Q: A tryptophan sits on a strand of the target, in a site made of leucine-rich helices and strands bearing valines and a few charged residues. The target is a DUF3459 domain-containing protein from an unclassified Blastococcus, possibly just one domain of it.

Its sequence: MLAVHRSLLALRRAHPDLVDSDLTAVEVDWDDADRWLVVHRGALRVVVNLAAEPREIDLDRPADEVLFATAELPGVDGSTVTMPPESAAVLSTR

The starting nanobody: QVQLQESGGGLVQAGGSLRLSCAASGTTDGIFLMGWYRQAPGKERELVAGILSGGGTMYADSVKSRFTISRDNAKNTVYLQMNSLKPEDTAVYYCAAYLLDYILSLYWGQGTQVTVSS

Modelled complex:
């Protein structure tokens, strides 16, 4: 818990758009049948897989770095991220 | 800081209904997803249902057609209507909220017990 908090603070300093509090214009792509969503925040993608199975989810842009994840991600390839069951991540894109 | 308060749990006969509520308070502006999870004794916590701030809903296969998630935006409250309850639905039900207040924050309620007797 403490290590995760320190890591998030360092990420906020390196990525100023993480501190943008205006969320009224946030775009969300989602799929109710496959139970996943992607929140768009500038060049960041917040990816949530609510399914009990792994999901390959497209970010619409090539992934650059995994900034945060609730579980280790099996794969990130181009614009596609493989998300473990019931997991969330934040990725930067190019 | 977000606080989540669940209510509505209890003891019910198989085939019966319950309605759970989860009221969110604090700095709730960044919530983009709220939902319900459950944990039965000796089992891992599992998703039951989720609702996006825009209204989209998602359900675990085991509860589709029996459970309905809904949201009252004015009250920052999410509801879970549970119909046709089975003994297998016995669990502690937890409310969760996903926020973009830093990078990504996940908040949990303290849970409410649902017990379905045969």
């Amino acid at each position: 818990m403490l290590a995760v908090h320190r890591s998030l603070l360092a990420l906020r300093r390196a990525h100023p758009d993480l501190v943008d509090s205006d969320l009224t214009a946030v775009e969300v792509d989602w799929d109710d049948a496959d139970r996943w969503l992607v929140v768009h925040r500038g060049a960041l993608r917040v990816v949530v897989n609510l399914a009990a199975e792994p999901r390959e989810i497209d970010l619409d842009r090539p992934a650059d770095e995994v900034l945060f994840a609730t579980a280790e991600l099996p794969g990130v390839d181009g614009s596609t991220v493989t998300m473990p069951p019931e997991s969330a991540a934040v990725l930067s894109t190019r | 800081q977000v606080q989540l308060q669940e209510s509505g749990g209890g003891l019910v006969q198989a085939g019966g209904s319950l309605r759970l509520s989860c009221a969110a308070s604090g700095t709730t502006d960044g919530i983009f997803l709220m939902g319900w999870y459950r944990q039965a004794p000796g089992k891992e916590r599992e998703l039951v249902a989720g609702i996006l701030s825009g209204g989209g809903t998602m359900y675990a296969d085991s509860v589709k057609s029996r459970f309905t998630i809904s949201r009252d935006n004015a009250k920052n409250t999410v509801y879970l209507q549970m119909n046709s309850l089975k003994p297998e639905d016995t669990a502690v039900y937890y409310c969760a909220a996903y926020l973009l207040d830093y990078i990504l924050s996940l908040y949990w309620g303290q849970g409410t017990q649902v017990t379905v007797s045969s």

How should I read the answers?

A: All structures and outcomes here are computed, and none is measured. Numbering runs sequentially along each chain, with no antibody scheme. Each mutant is built on and compared with the working design, the best so far.

Q: In the binder's CDR3, Tyr102 rests against target Arg12, and Ile103 against Leu8, Leu18, Leu67, Phe68 and Val90. Does predicted binding get worse or better with Y102G and I103L?

A: Better, most likely, and both mutations enter the working design. Gly102 only grazes target Leu18, while Leu103 trades Phe68 for Leu11 in this model. Leucine may suit that hydrophobic pocket better, though this mutant cannot separate the two effects.

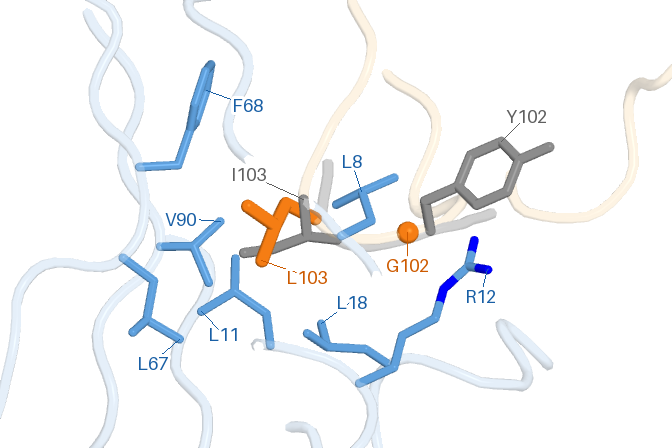
Y102G and I103L near target Leu11, Arg12 and Leu18, with old side chains gray, new ones orange and target residues blue. Only one of the repeated predictions is pictured each time, with dashes for its possible hydrogen bonds; the discussion ignores those that don't recur across predictions.

Q: Binder Leu52, in CDR2, contacts target Val28, Trp30 and Leu37. If we introduced L52D, should we expect improvement?

A: No, expect a steep decline, with no reliable placement on the target. Burying a carboxylate against three nonpolar side chains probably costs too much.

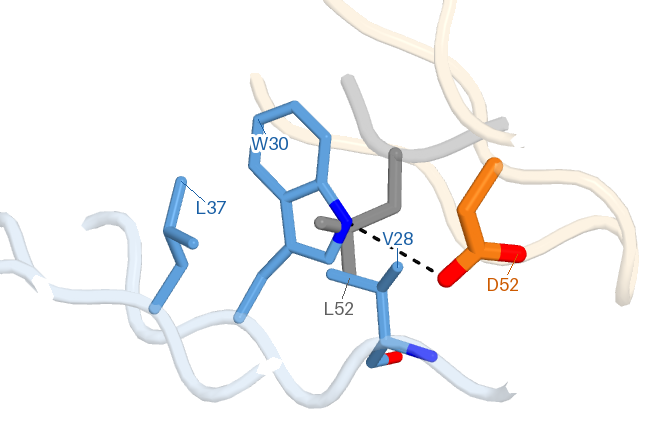
L52D beside target Val28, Trp30 and Leu37.

Q: Binder Gly30, in CDR1, skims target Ser21 and Leu23, while Leu100, in CDR3, meets Arg41 and Val46. Do G30W and L100N cost us anything?

A: Yes, much predicted binding is lost, and the docking becomes uncertain. Tryptophan may crowd the edge, or asparagine may be too short and polar to replace leucine.

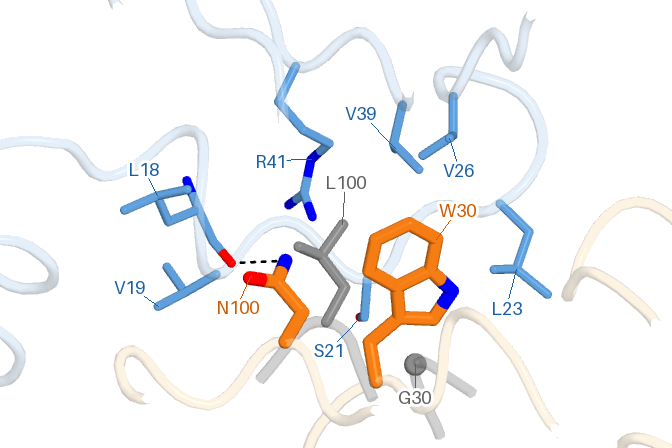
G30W and L100N near target Ser21, Leu23 and Arg41.

Q: Binder Met58, in CDR2, lies against target Trp30, Asp32, Arg35 and Leu50. What's the predicted outcome of M58F?

A: An improvement, so it joins the working design. Phe58 keeps those neighbors and adds target Asp31 and Leu37. A broad, rigid ring probably fills this patch more fully than methionine.

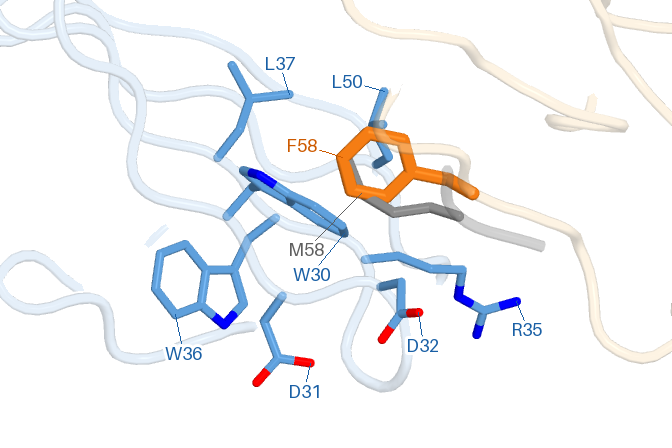
M58F among target Trp30, Arg35, Leu37 and Leu50.

Q: In the binder's CDR3, Tyr98 touches target Val48, and Leu104 touches Val46 and Phe68. Y98L with L104W: keep or toss?

A: Toss; predicted binding worsens sharply, leaving no dependable pose. Losing the tyrosine ring could leave a gap, or the tryptophan could be too large.

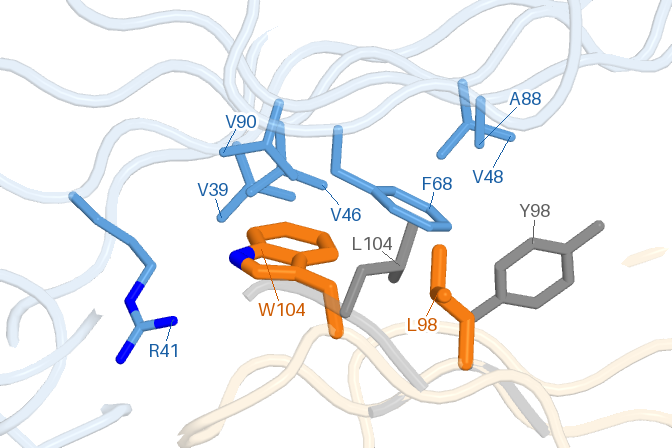
Y98L and L104W, overlaid on the earlier pose, near target Val46, Val48 and Phe68.

Q: Binder Gly56, in CDR2, brushes target Trp30. Leu103 now contacts Leu11, Leu18, Leu67, Phe68 and Val90. Is binding worse or better with G56D and L103I?

A: Far worse, most likely, and the complex is poorly defined. Aspartate might strain the loop or sit badly beside the tryptophan, while isoleucine reshapes the pocket contact.

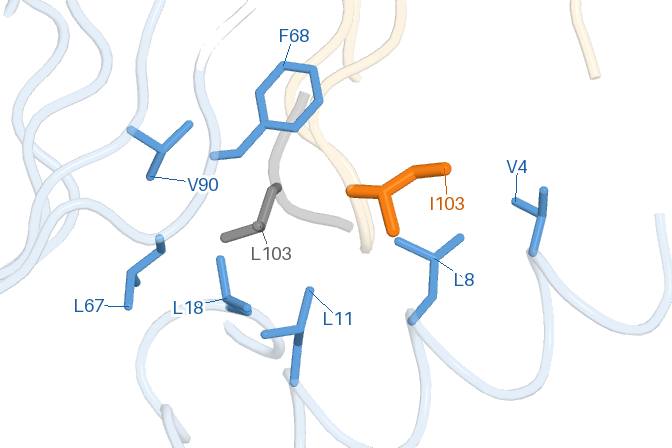
L103I, overlaid on the earlier pose, near target Leu11, Leu18 and Val90.

Q: Binder Asp29, in CDR1, hardly reaches target Leu23, while Leu100 now nestles among Leu23, Val39, Arg41 and Val46. Should we expect D29E with L100Q to help?

A: No, expect a large decline and no trustworthy pose. A polar amide in that mostly nonpolar spot is the likelier cause, but D29E cannot be cleared.

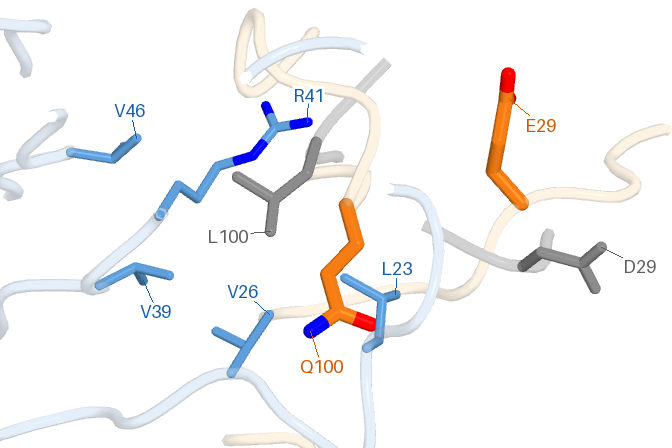
D29E and L100Q near target Leu23, Val39, Arg41 and Val46.

Q: Back to binder Leu103, among the target's leucines, Phe68 and Val90. Does L103I alone cost anything?

A: Yes, predicted binding is lost. Ile103 reaches only target Leu8 and Val90. Binder Leu100 also leaves target Leu23, and Gly102 loses a backbone hydrogen bond to target Arg41. Branching near the backbone may shift the whole loop. The milder decline suggests G56D added harm earlier.

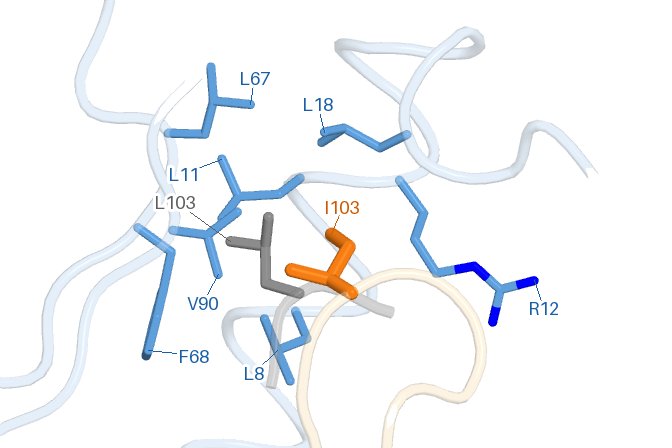
L103I near target Leu8, Leu11, Leu18 and Val90.

Q: Binder Leu33, in CDR1, leans on target Leu50. What's the predicted outcome of L33M?

A: A reduction. Met33 adds target Leu37, yet the hydrogen bond from binder Gly102 to target Arg41 disappears. The longer side chain may nudge the binder out of position, so an added contact need not help.

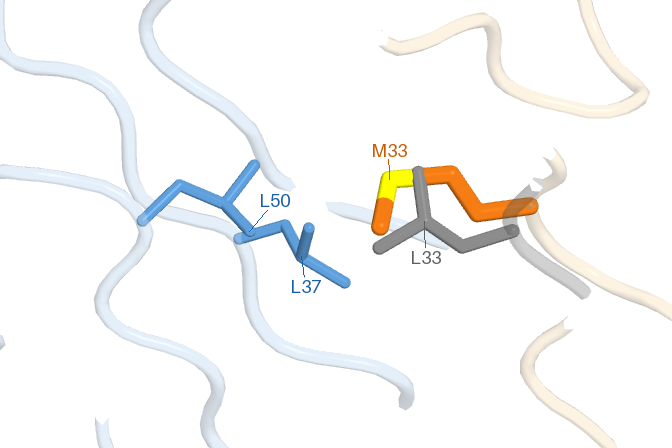
L33M beside target Leu37 and Leu50.

Q: L103V shortens the binder leucine that touches target Leu11, Leu18, Leu67, Phe68 and Val90. Keep or toss?

A: Toss; predicted binding worsens. Val103 gains target Leu8 but loses Leu18 and Leu67. As with isoleucine, binder Leu100 leaves Leu23 and Gly102 releases Arg41, suggesting that beta-branched residues seat this loop poorly.

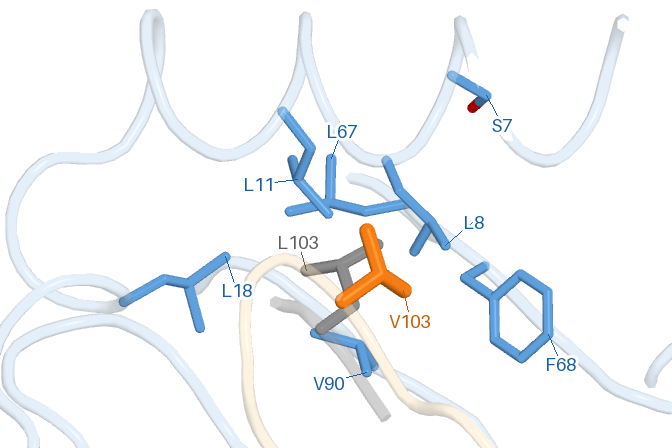
L103V among target Leu8, Leu11, Phe68 and Val90.

Q: Binder Gly102 hydrogen-bonds through its backbone to target Arg41. Does G102K make binding worse or better?

A: Worse, most likely. Lys102 finds no lasting partner, and binder Leu100 also loses target Arg41. Glycine may permit a backbone shape that larger residues resist, and nearby target arginines could repel lysine.

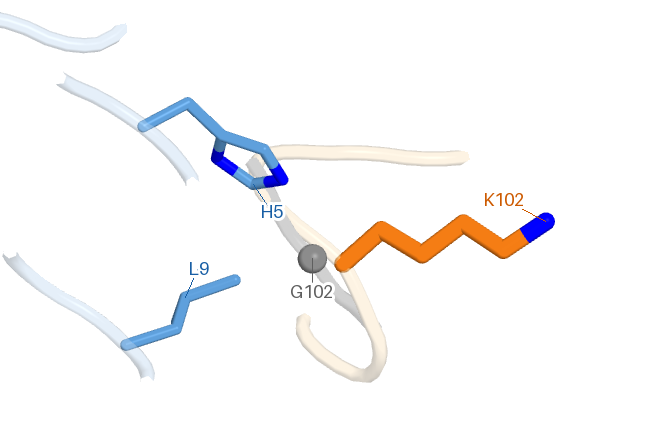
G102K near target His5 and Leu9, with the old binder overlaid on the new pose.

Q: Binder Leu52 covers target Val28, Trp30 and Leu37, and Phe58 spans Trp30, Asp31, Asp32, Arg35, Leu37 and Leu50. If we introduced L52T and F58M, should we expect improvement?

A: No, expect a major decline. Both positions lose target Leu37, and Met58 also loses Trp30 and Asp31. In CDR3, Leu100 swaps target Leu23 for Val26, and Leu103 leaves Leu67. Thinner CDR2 packing probably lets the binder shift. Methionine was already the less favored choice at 58, so threonine's share is unclear.

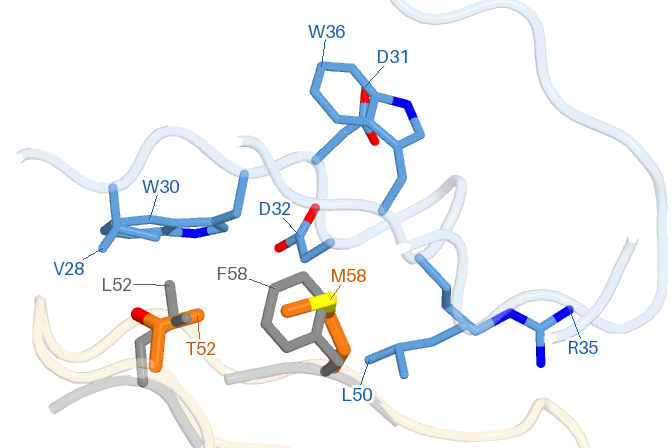
L52T and F58M around target Val28, Trp30 and Arg35.

Q: Binder Tyr59 makes only glancing contact with target Arg35, and Asp101 forms a salt bridge with Arg12. Do Y59L and D101Q cost us anything?

A: No cost; predicted binding holds, but without a gain the working design stays. Leu59 still just skirts Arg35, and Gln101 has no consistent contact. The salt bridge seems dispensable, perhaps because water competes for it, unless the mutations offset each other.

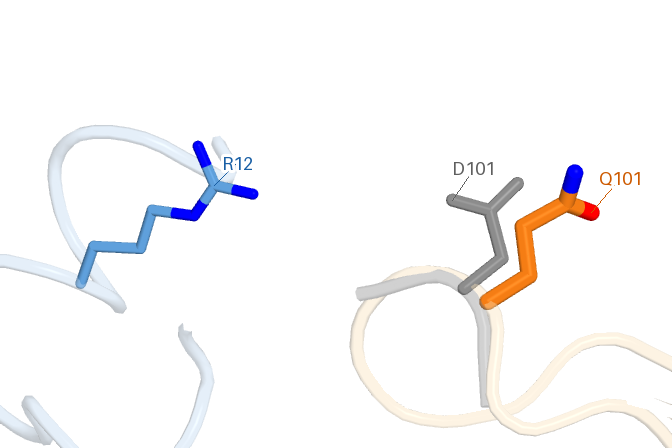
D101Q beside target Arg12.

Q: Binder Phe32, in CDR1, sits on target Leu37, Val39 and Val48, and Leu103 occupies the leucine-lined pocket. What's the predicted outcome of F32W with L103F?

A: A large reduction, with no credible docking. Both mutations add bulk at well-packed positions, so either could overfill its space.

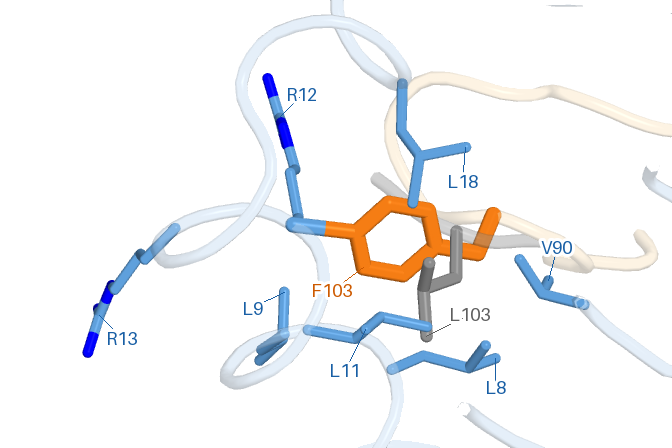
L103F near target Leu8, Leu11, Leu18 and Val90.

Q: Binder Gly56 lightly meets target Trp30, and Leu100 contacts Leu23, Val39, Arg41 and Val46. G56V with L100F: keep or toss?

A: Toss; predicted binding drops steeply and the pose is unresolved. Position 56 may need glycine's flexibility, or position 100 may need leucine's shape as well as its nonpolar character.

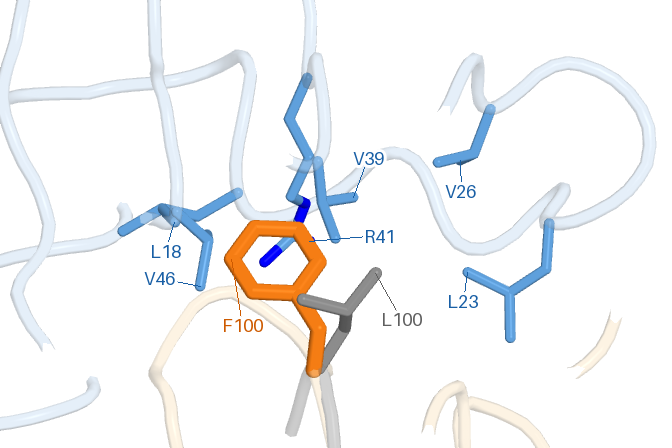
L100F, overlaid on the earlier pose, among target Leu23, Val39, Arg41 and Val46.

Q: Binder Leu33 touches target Leu50, and Asp101 pairs with Arg12. Is binding worse or better with L33V and D101E?

A: Much worse, most likely, with no convincing placement. Since 101 appeared to tolerate glutamine, the shorter valine is the stronger suspect, although these few contacts don't explain so large a drop.

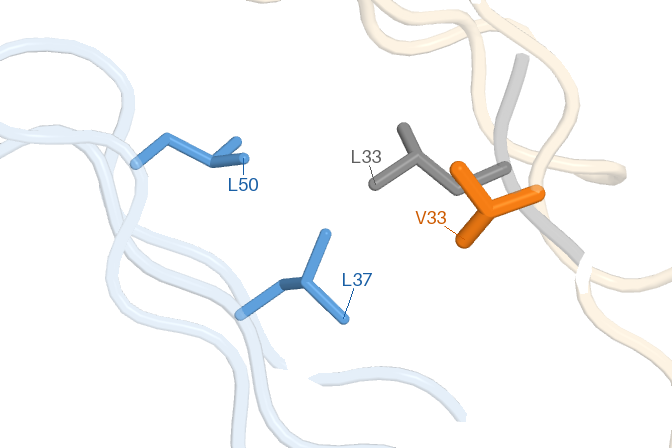
L33V beside target Leu37 and Leu50.

Q: Binder Phe58 lies across target Trp30, Leu37 and Leu50, bordered by Asp31, Asp32 and Arg35. Should we expect F58R to improve things?

A: No, expect a severe decline and an uncertain pose. Despite the nearby aspartates, arginine probably sacrifices nonpolar packing and brings a like charge close to target Arg35.

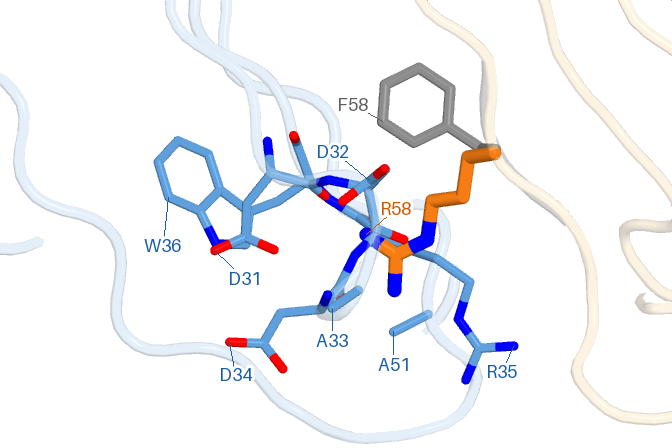
F58R, overlaid on the earlier pose, near target Asp31, Asp32 and Arg35.

Q: Which design comes out best overall?

A: The one carrying Y102G, I103L and M58F. It is predicted to bind far better than the start, with a confidently modelled interface.

Its sequence: QVQLQESGGGLVQAGGSLRLSCAASGTTDGIFLMGWYRQAPGKERELVAGILSGGGTFYADSVKSRFTISRDNAKNTVYLQMNSLKPEDTAVYYCAAYLLDGLLSLYWGQGTQVTVSS

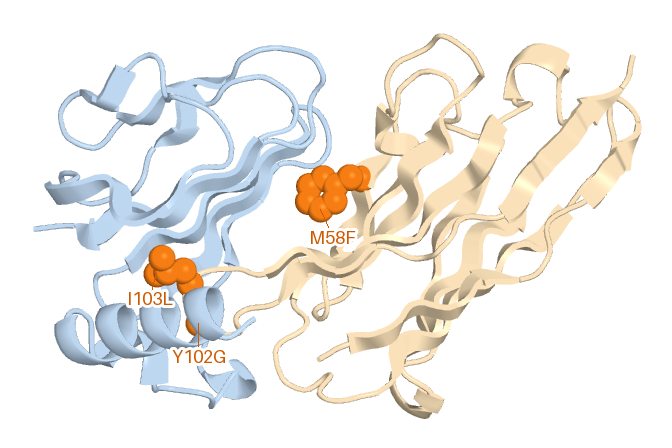
The final complex, target pale blue and binder pale orange, with side chains changed from the start as orange spheres.

Q: What does this target want from a binder?

A: The predictions favor closely fitted nonpolar side chains. Around target Trp30 and Leu37, that means leucine at binder position 52 and phenylalanine at 58. The pocket of target Leu11, Leu18, Leu67, Phe68 and Val90 prefers leucine at 103 to isoleucine or valine. Glycine at 102 allows a backbone hydrogen bond to target Arg41, and leucine beats methionine at 33.

Binder Phe32, Tyr98, Leu100 and Leu104 cover the target's strand valines and are best left alone, as is Gly56, though these were changed only in pairs. Framework Leu47 adds an untested contact with target Leu50. The Asp101 salt bridge looks optional. The predictions argue against charge at 52, 58 or 102 and, less certainly, against polar residues at 100 or extra bulk where the packing is already close.